Fitting a minibinder to a CopY family transcriptional regulator

This site on a CopY family transcriptional regulator from Oscillospiraceae posed a problem of mixed chemistry. Its helices carried aromatic and aliphatic side chains among charged ones, so a binder had to cover greasy surface without stranding charges away from water.

Target sequence: MAYIPLTKSEEKLMQFLWEQGKPLSASEIQALWKDNAWTKSYTRDIIRSLEEKGAIEFYNLERTGKNYGRRFRTVLTREEYFSQLAMRNGVTVTKMFQVETFAMVEKGNKQEMDDLIRELEGMIEEYRARDDDAE

The starting binder, a three-helix design of 68 residues: DDDDDDDDDDDEAAEELARYRAEAYGPTSHADLIKHFFRMALEQYENGVMSEDELERLFSDAKEALSQ

The predicted pose of the binder on its target:
């Protein structure tokens, strides 16, 4: 995944889109995000910028009688963006994994931890099966 | 409350990561992040950046910690 730097405004819109969890148009964003002081025009400018950066992509058209609005869904995930920020500051994948594992040990319950171990084992097995097939 | 005399890089990295998680806004579960980072580690192994021994050590350390 290529690095996608975001401005503060772009980050605010991305966080809103991640929270909503579904494709939205500029009009829908304006209606749902009423506490935001952004004009509809500014919202469209930020959407265009995010689309040009590849952080969001066109999904479908919203129909409102004669009018059409372009809906967008996120391509850049919260996890990918968070990882990009950490790595830009010199945090390795190994360190990110270790820190988050420690947090899981501290805050998770036994069932969640047992499930996670099995999932990680499954990821290794899937990878090894794929590698064997590719030969 | 910054302390310039504290040179432990592991603690600084943990604090920086926690700050970035807080800025991401909204909860991503620890389990989902751990799986995401492990997938990244598998990609690094496939690309030759991480050795097989490093990957196995990463997993075994995590399994031991999660098992209590």
């Amino acid at each position: 995944m290529a690095y996608i730097p975001l401005t503060k405004s772009e980050e605010k819109l991305m966080q809103f889109l991640w929270e909503q969890g579904k494709p939205l148009s500029a009009s829908e964003i304006q209606a749902l995000w009423k506490d935001n002081a952004w004009t509809k025009s500014y919202t469209r400018d930020i959407i265009r910028s995010l689309e040009e950066k590849g952080a969001i992509e066109f999904y479908n058209l919203e129909r409102t009688g004669k009018n059409y609005g372009r809906r967008f869904r996120t391509v850049l995930t919260r996890e990918e963006y968070f990882s990009q920020l950490a790595m830009r500051n010199g945090v390795t994948v190994t360190k990110m994994f270790q820190v988050e594992t420690f947090a899981m040990v501290e805050k998770g319950n036994k069932q969640e931890m047992d499930d996670l171990i099995r999932e990680l084992e499954g990821m290794i097995e899937e990878y090894r099966a794929r590698d064997d097939d590719a030969e | 409350d910054d302390d310039d005399d504290d040179d432990d890089d592991d603690d600084e990295a943990a604090e920086e990561l926690a700050r970035y998680r807080a800025e991401a806004y909204g909860p991503t579960s620890h389990a989902d992040l751990i799986k995401h980072f492990f997938r990244m580690a598998l990609e690094q192994y496939e690309n030759g950046v991480m050795s097989e021994d490093e990957l196995e050590r990463l997993f075994s350390d995590a399994k031991e910690a999660l098992s209590q």

All structures and binding outcomes here were computed rather than measured, and may be mistaken. Each mutant was made from the incumbent, the best design so far, and compared with it.

1. Y20F, E23N and F59Y left predicted binding about the same, and the starting design stayed. Without its hydroxyl, position 20 in helix 1 lost a hydrogen bond to target N89. The ring kept target F82 and exchanged L85 and A86 for E11 and Y81, perhaps an even trade. Binder position 23 remained peripheral, and Y59 kept the old phenylalanine's neighbors.

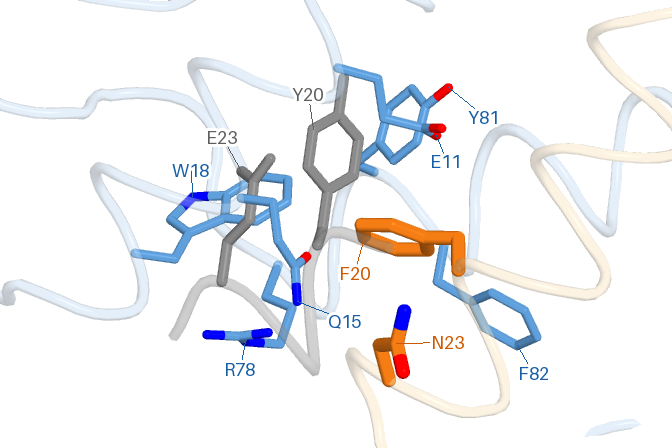
Y20F and E23N near target E11, Q15, Y81 and F82, with the old binder overlaid on the new pose, old side chains gray, new ones orange and target residues blue. Throughout, dashed lines are the polar contacts of just the one model drawn; the text counts only contacts that most of the models share.

2. H30K, L33F and F59Y brought a predicted gain and were carried forward. In helix 2, F33 lay against target R78, E79 and F82, where leucine had met E79 and E100, so the broader ring plausibly fitted better. Binder K30 kept target M104 but gave up histidine's hydrogen bond to E100. In helix 3, the Y59 hydroxyl bonded to target E121. No replacement could be credited alone.

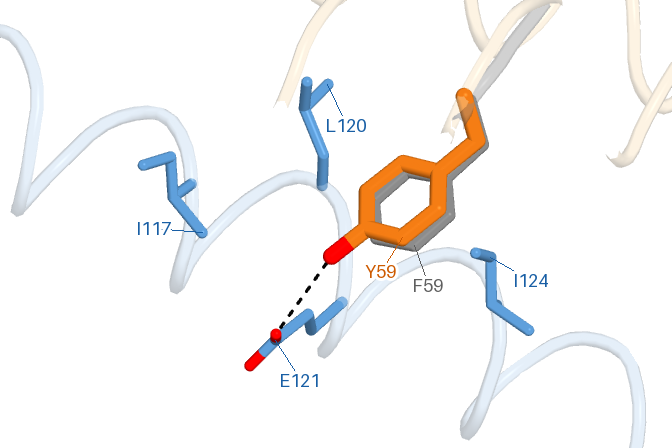
F59Y beside target I117, L120, E121 and I124.

3. The F33N, I34W mutant was predicted to bind far worse. Small, polar N33 lost the ring's packing against target R78 and F82. Next door, W34 added target L120, M123 and a hydrogen bond to T101, but the binder shifted. Either the missing ring or tryptophan's bulk could have unseated it.

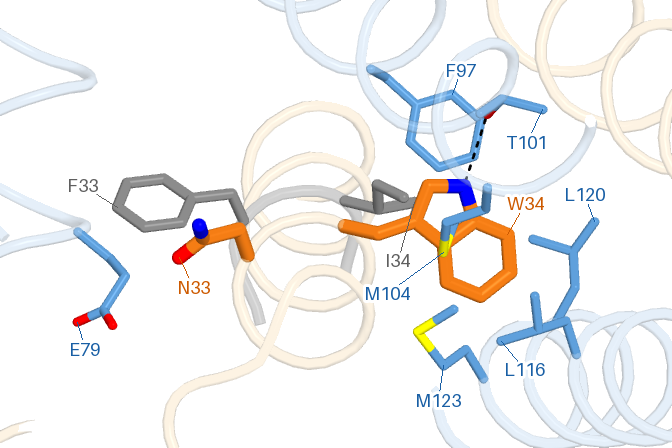
I34W and F33N with target E79, F97, T101, L120 and M123.

4. D11A and K63V made no appreciable difference to predicted binding and were not kept. Alanine removed helix 1's salt bridge to target K95, while valine removed helix 3's bridge to target E121 but still touched I117. Those bridges may have mattered little, or new ones to target R128 and R130 may have compensated.

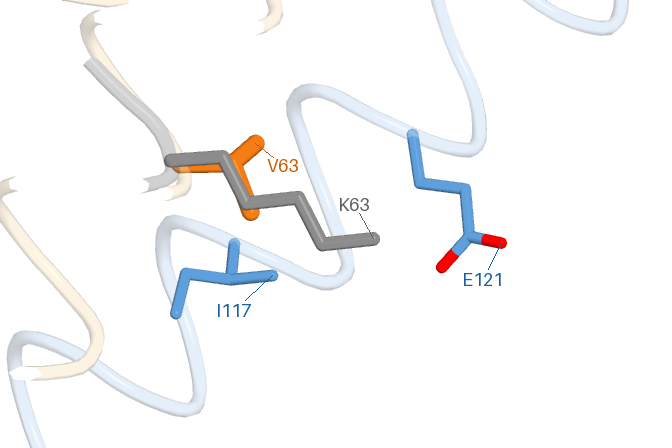
K63V beside target I117 and E121.

5. A large predicted loss followed F33H, Y59K and L66M. The smaller, more polar ring of H33 did not retain target R78 or F82. In helix 3, K59 lost target L120 and the hydrogen bond to E121, while M66 lost target M104 and V105. The pose moved, possibly because packing thinned on two helices at once.

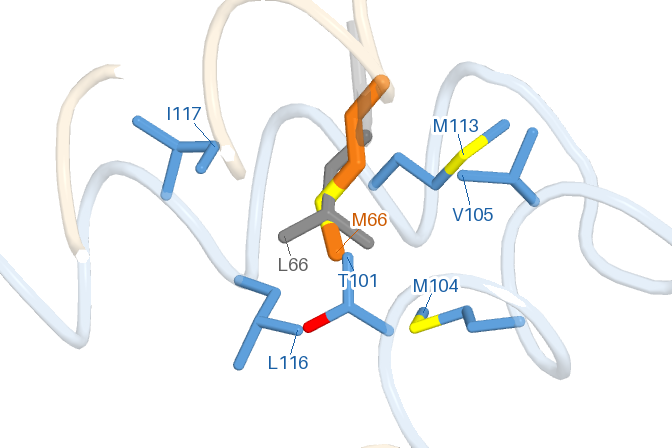
L66M among target T101, M104, V105, M113, L116 and I117.

6. With F33A, L42M and L66F, the design was predicted to bind far worse. Binder M42 and F66 kept the largely hydrophobic partners of the leucines they replaced, whereas A33 reached only target E100. The binder again settled differently, and the lost ring seemed the likeliest cause.

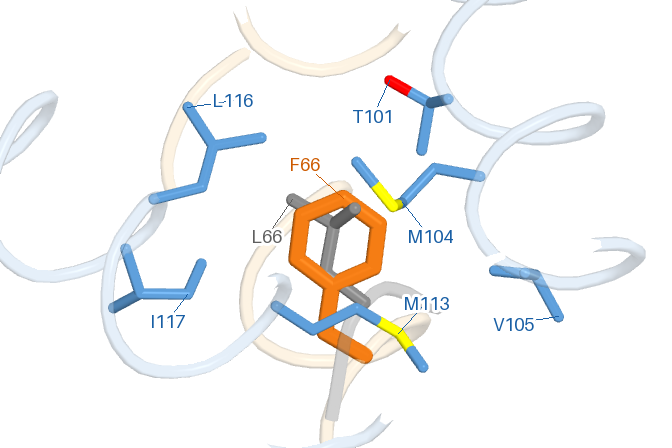
L66F among target T101, M104, V105, M113, L116 and I117.

7. R21G and A24L gave a predicted loss. In helix 1, R21 had rested on target F82 and formed a salt bridge with E100. Glycine had no side chain for either job and also tends to destabilize helices. Binder L24, like the alanine before it, only grazed target Q15.

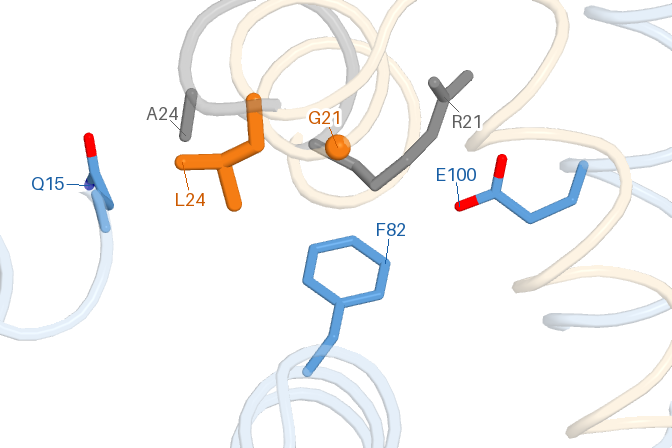
A24L and R21G with target Q15, F82 and E100.

8. The mutant carrying L17F and R21G was predicted to bind worse. The larger F17 in helix 1 added target L85 and N89 to leucine's contacts. That extra surface apparently could not make up for removing R21 and its bridge to target E100.

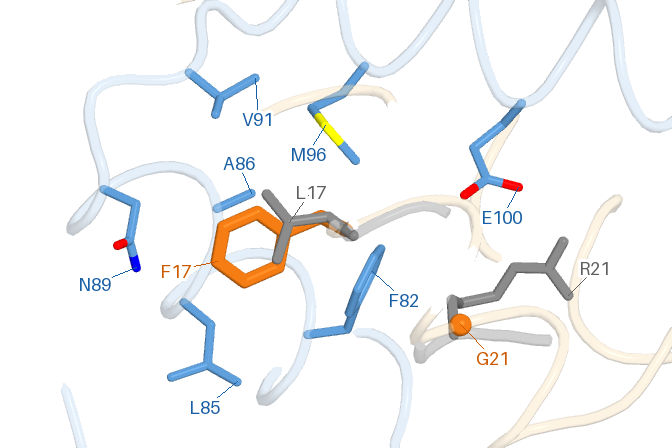
L17F and R21G near target F82, L85, N89, M96 and E100.

9. E15V, F33K and Q68L produced a large predicted loss. Although target E79 and E100 offered opposite charges, K33 merely brushed E100, suggesting that charge was no substitute for the ring. Binder V15 made no lasting contact, and the terminal L68 lost glutamine's hydrogen bond to the backbone of target V105.

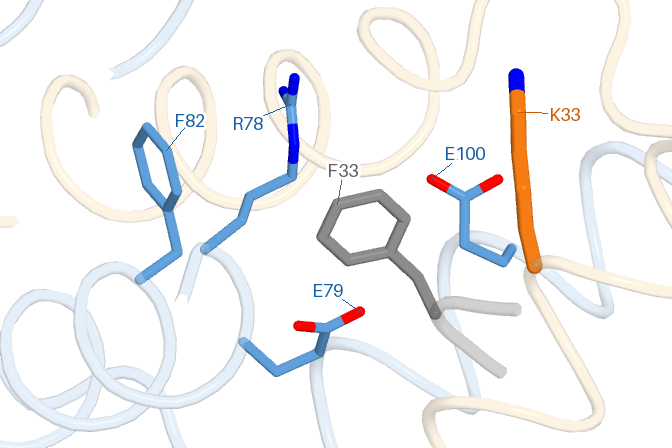
F33K with target R78, E79, F82 and E100.

10. The D10Q, M40L mutant was predicted to bind better and became the incumbent. In helix 1, the longer, neutral Q10 settled against target V91 and K95, which aspartate had only skimmed. In helix 2, L40 kept target V93 but left S83 and M87, while binder H36 regained a hydrogen bond to target S83. Either change could have helped.

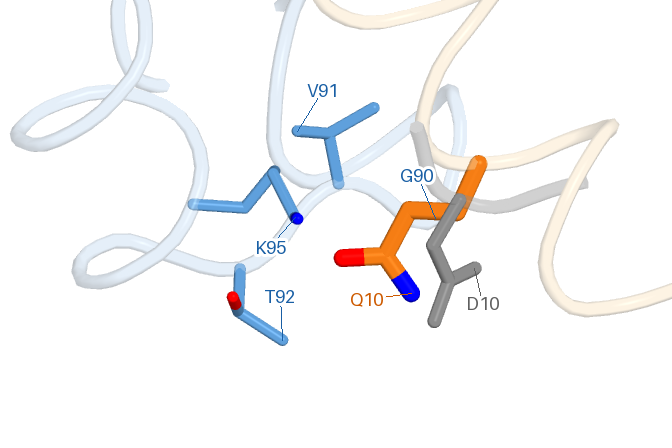
D10Q beside target G90, V91, T92 and K95.

11. A24L and S29F led to a predicted loss. Binder L24 still scarcely reached target Q15, while F29 in helix 2 leaned on target R78. Binder H36 lost touch with target E80, but the contacts offered no clear explanation.

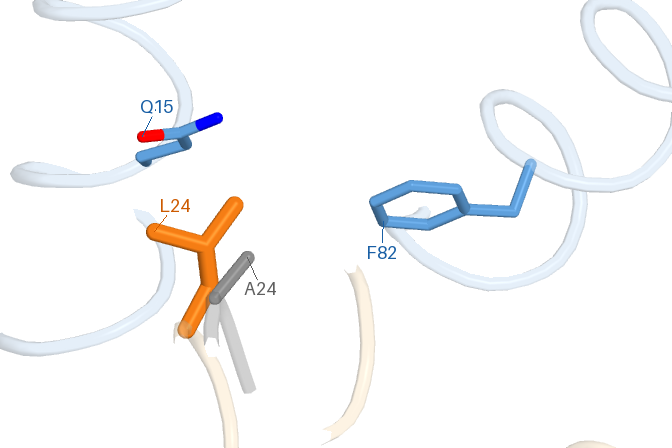
A24L near target Q15 and F82.

12. F38V with A41Q was predicted to bind far worse. From helix 2, F38 had spanned the hydrophobic patch of target F97, L120, M123 and I124, and valine fell short of I124. Binder Q41 gained a hydrogen bond to target T94 but placed a larger, polar group against F97. Underfilling and crowding may both have contributed.

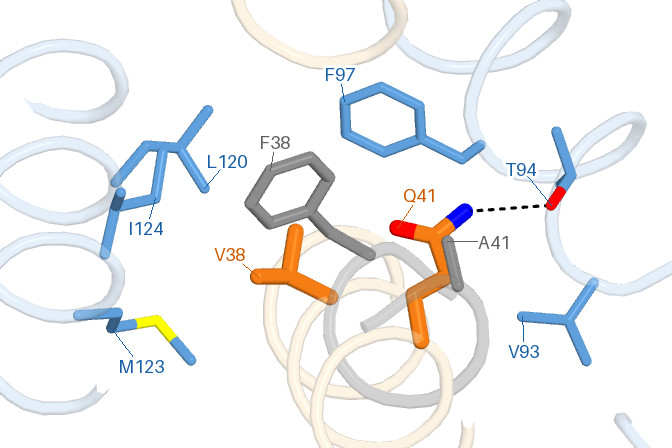
F38V and A41Q with target T94, F97, L120, M123 and I124.

13. Combining L17F, R21G and K63V brought a predicted loss. Binder F17 traded target A86 and V91 for L85 and N89, and V63 kept target I117. Glycine again removed the salt bridge to target E100, which made R21G the leading suspect.

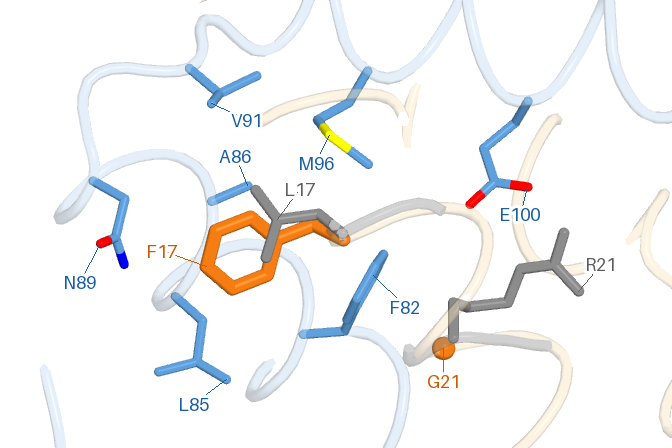
L17F and R21G with target F82, L85, A86, N89, V91 and E100.

14. After F33V and A62G, the design was predicted to bind worse. Binder V33 touched target F82 and E100 but no longer R78 or E79, hinting that hydrophobicity without the ring's reach was insufficient. In helix 3, G62 lacked the methyl group that had rested on target F97.

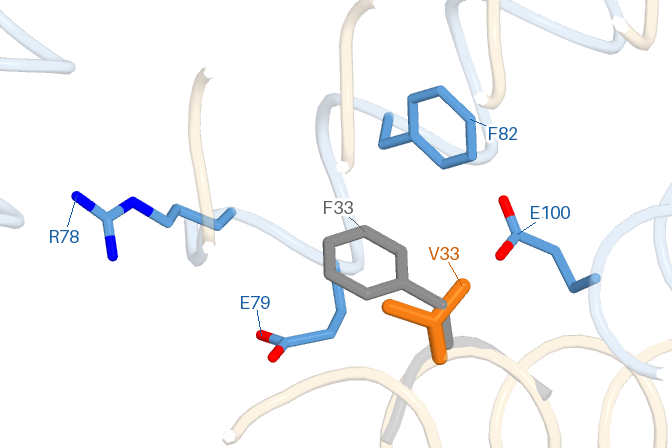
F33V with target R78, E79, F82 and E100.

15. Y20R and D32S resulted in a predicted loss. Binder Y20 had hydrogen-bonded to target E11 and Q15 while its ring met F82, and arginine offered only a salt bridge to E11. Binder S32 turned a like-charge encounter with target E79 into a hydrogen bond. As that looked favorable, losing tyrosine was the more probable cost.

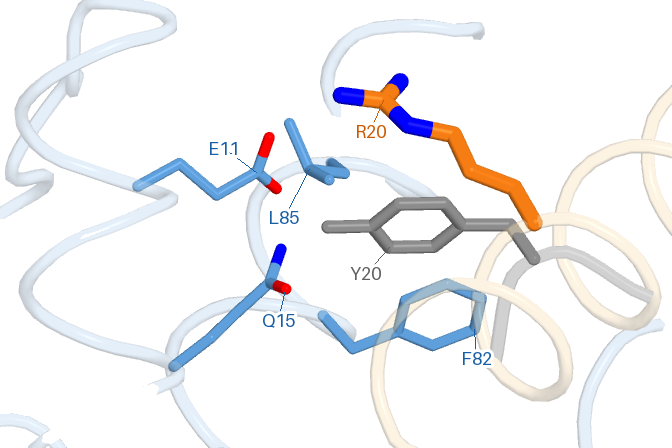
Y20R near target E11, Q15, F82 and L85.

16. The R21K, Y25V mutant was predicted to bind worse. Binder K21 preserved the contacts with target F82 and E100, and V25 kept target W18 and R78 while adding Y81. These local contacts did not explain the result, though earlier in helix 1, Q10 slipped off target V91 and K95.

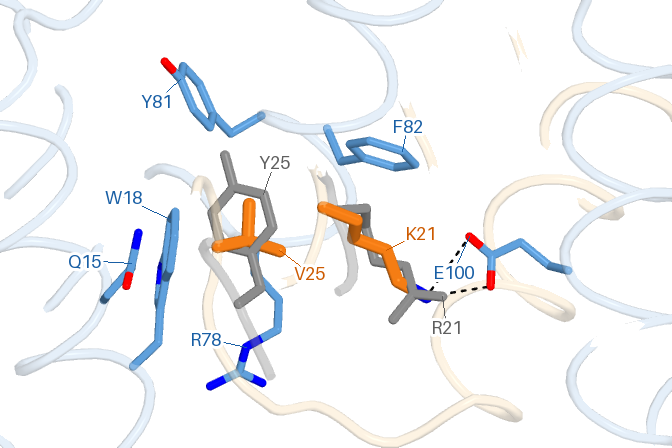
Y25V and R21K near target W18, R78, Y81, F82 and E100, with the old binder overlaid on the new pose.

17. D2A, D5L and S29F left predicted binding essentially unchanged, so the incumbent stayed. Near the binder's N terminus, A2 remained off the interface and L5 picked up target G90. Binder F29 again met target R78. Such additions at the rim seemed to count for little.

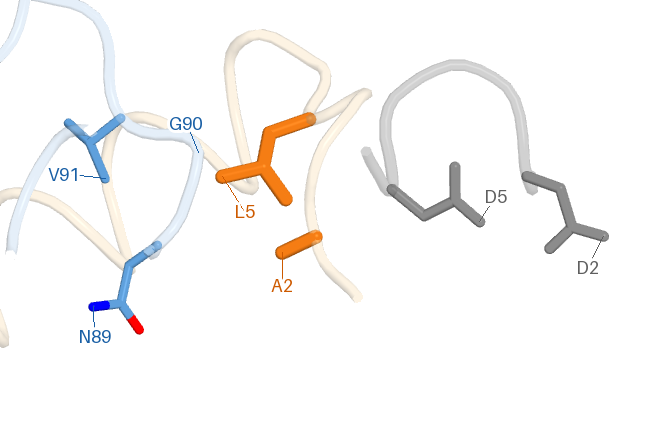
D5L and D2A with target N89, G90 and V91, with the old binder overlaid on the new pose.

18. R21N, F38I and L40V gave a large predicted loss. Neutral N21 reduced the salt bridge with target E100 to a hydrogen bond, and I38, like valine earlier, missed target I124. Binder V40 kept target V93, though binder H36 lost its bond to target S83. Shortening all three side chains probably loosened the fit.

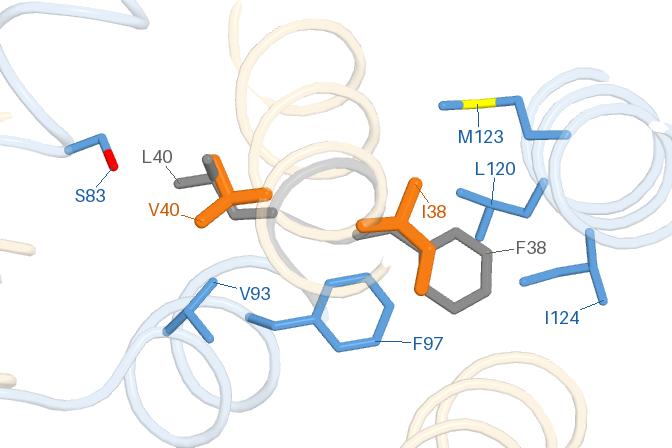
F38I and L40V with target S83, V93, F97, L120, M123 and I124.

The best design overall was mutant 10, which carried D10Q, H30K, L33F, M40L and F59Y and was predicted to bind better than the start, with a confidently modelled interface.

Final sequence: DDDDDDDDDQDEAAEELARYRAEAYGPTSKADFIKHFFRLALEQYENGVMSEDELERLYSDAKEALSQ

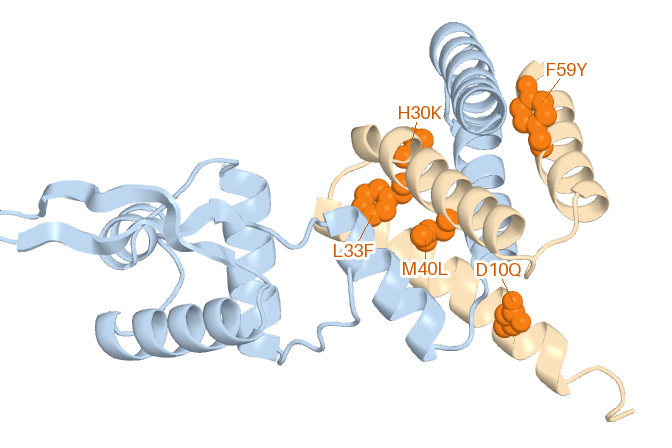
The final complex, with the target pale blue, the binder pale orange and side chains that differ from the start as orange spheres.

The predictions favored large aromatic side chains on helix 2, with F33 against target R78, E79 and F82, and F38 across target F97, L120, M123 and I124. Binder L17, I34, F37 and L66 supplied further hydrophobic packing. Where greasy and charged surface met, the favored side chains both packed and made polar bonds: Y20 to target E11 and Q15, R21 to target E100, and Y59 to target E121. Binder Q10 and L40 were favored as a pair.

The replacements to avoid, by these predictions, were smaller or polar residues at binder position 33, short branched ones at 38, and glycine at 21. A new polar bond or rim contact did not rescue mutants that gave up central packing. Because every mutant combined replacements, these preferences for single positions remained inferences.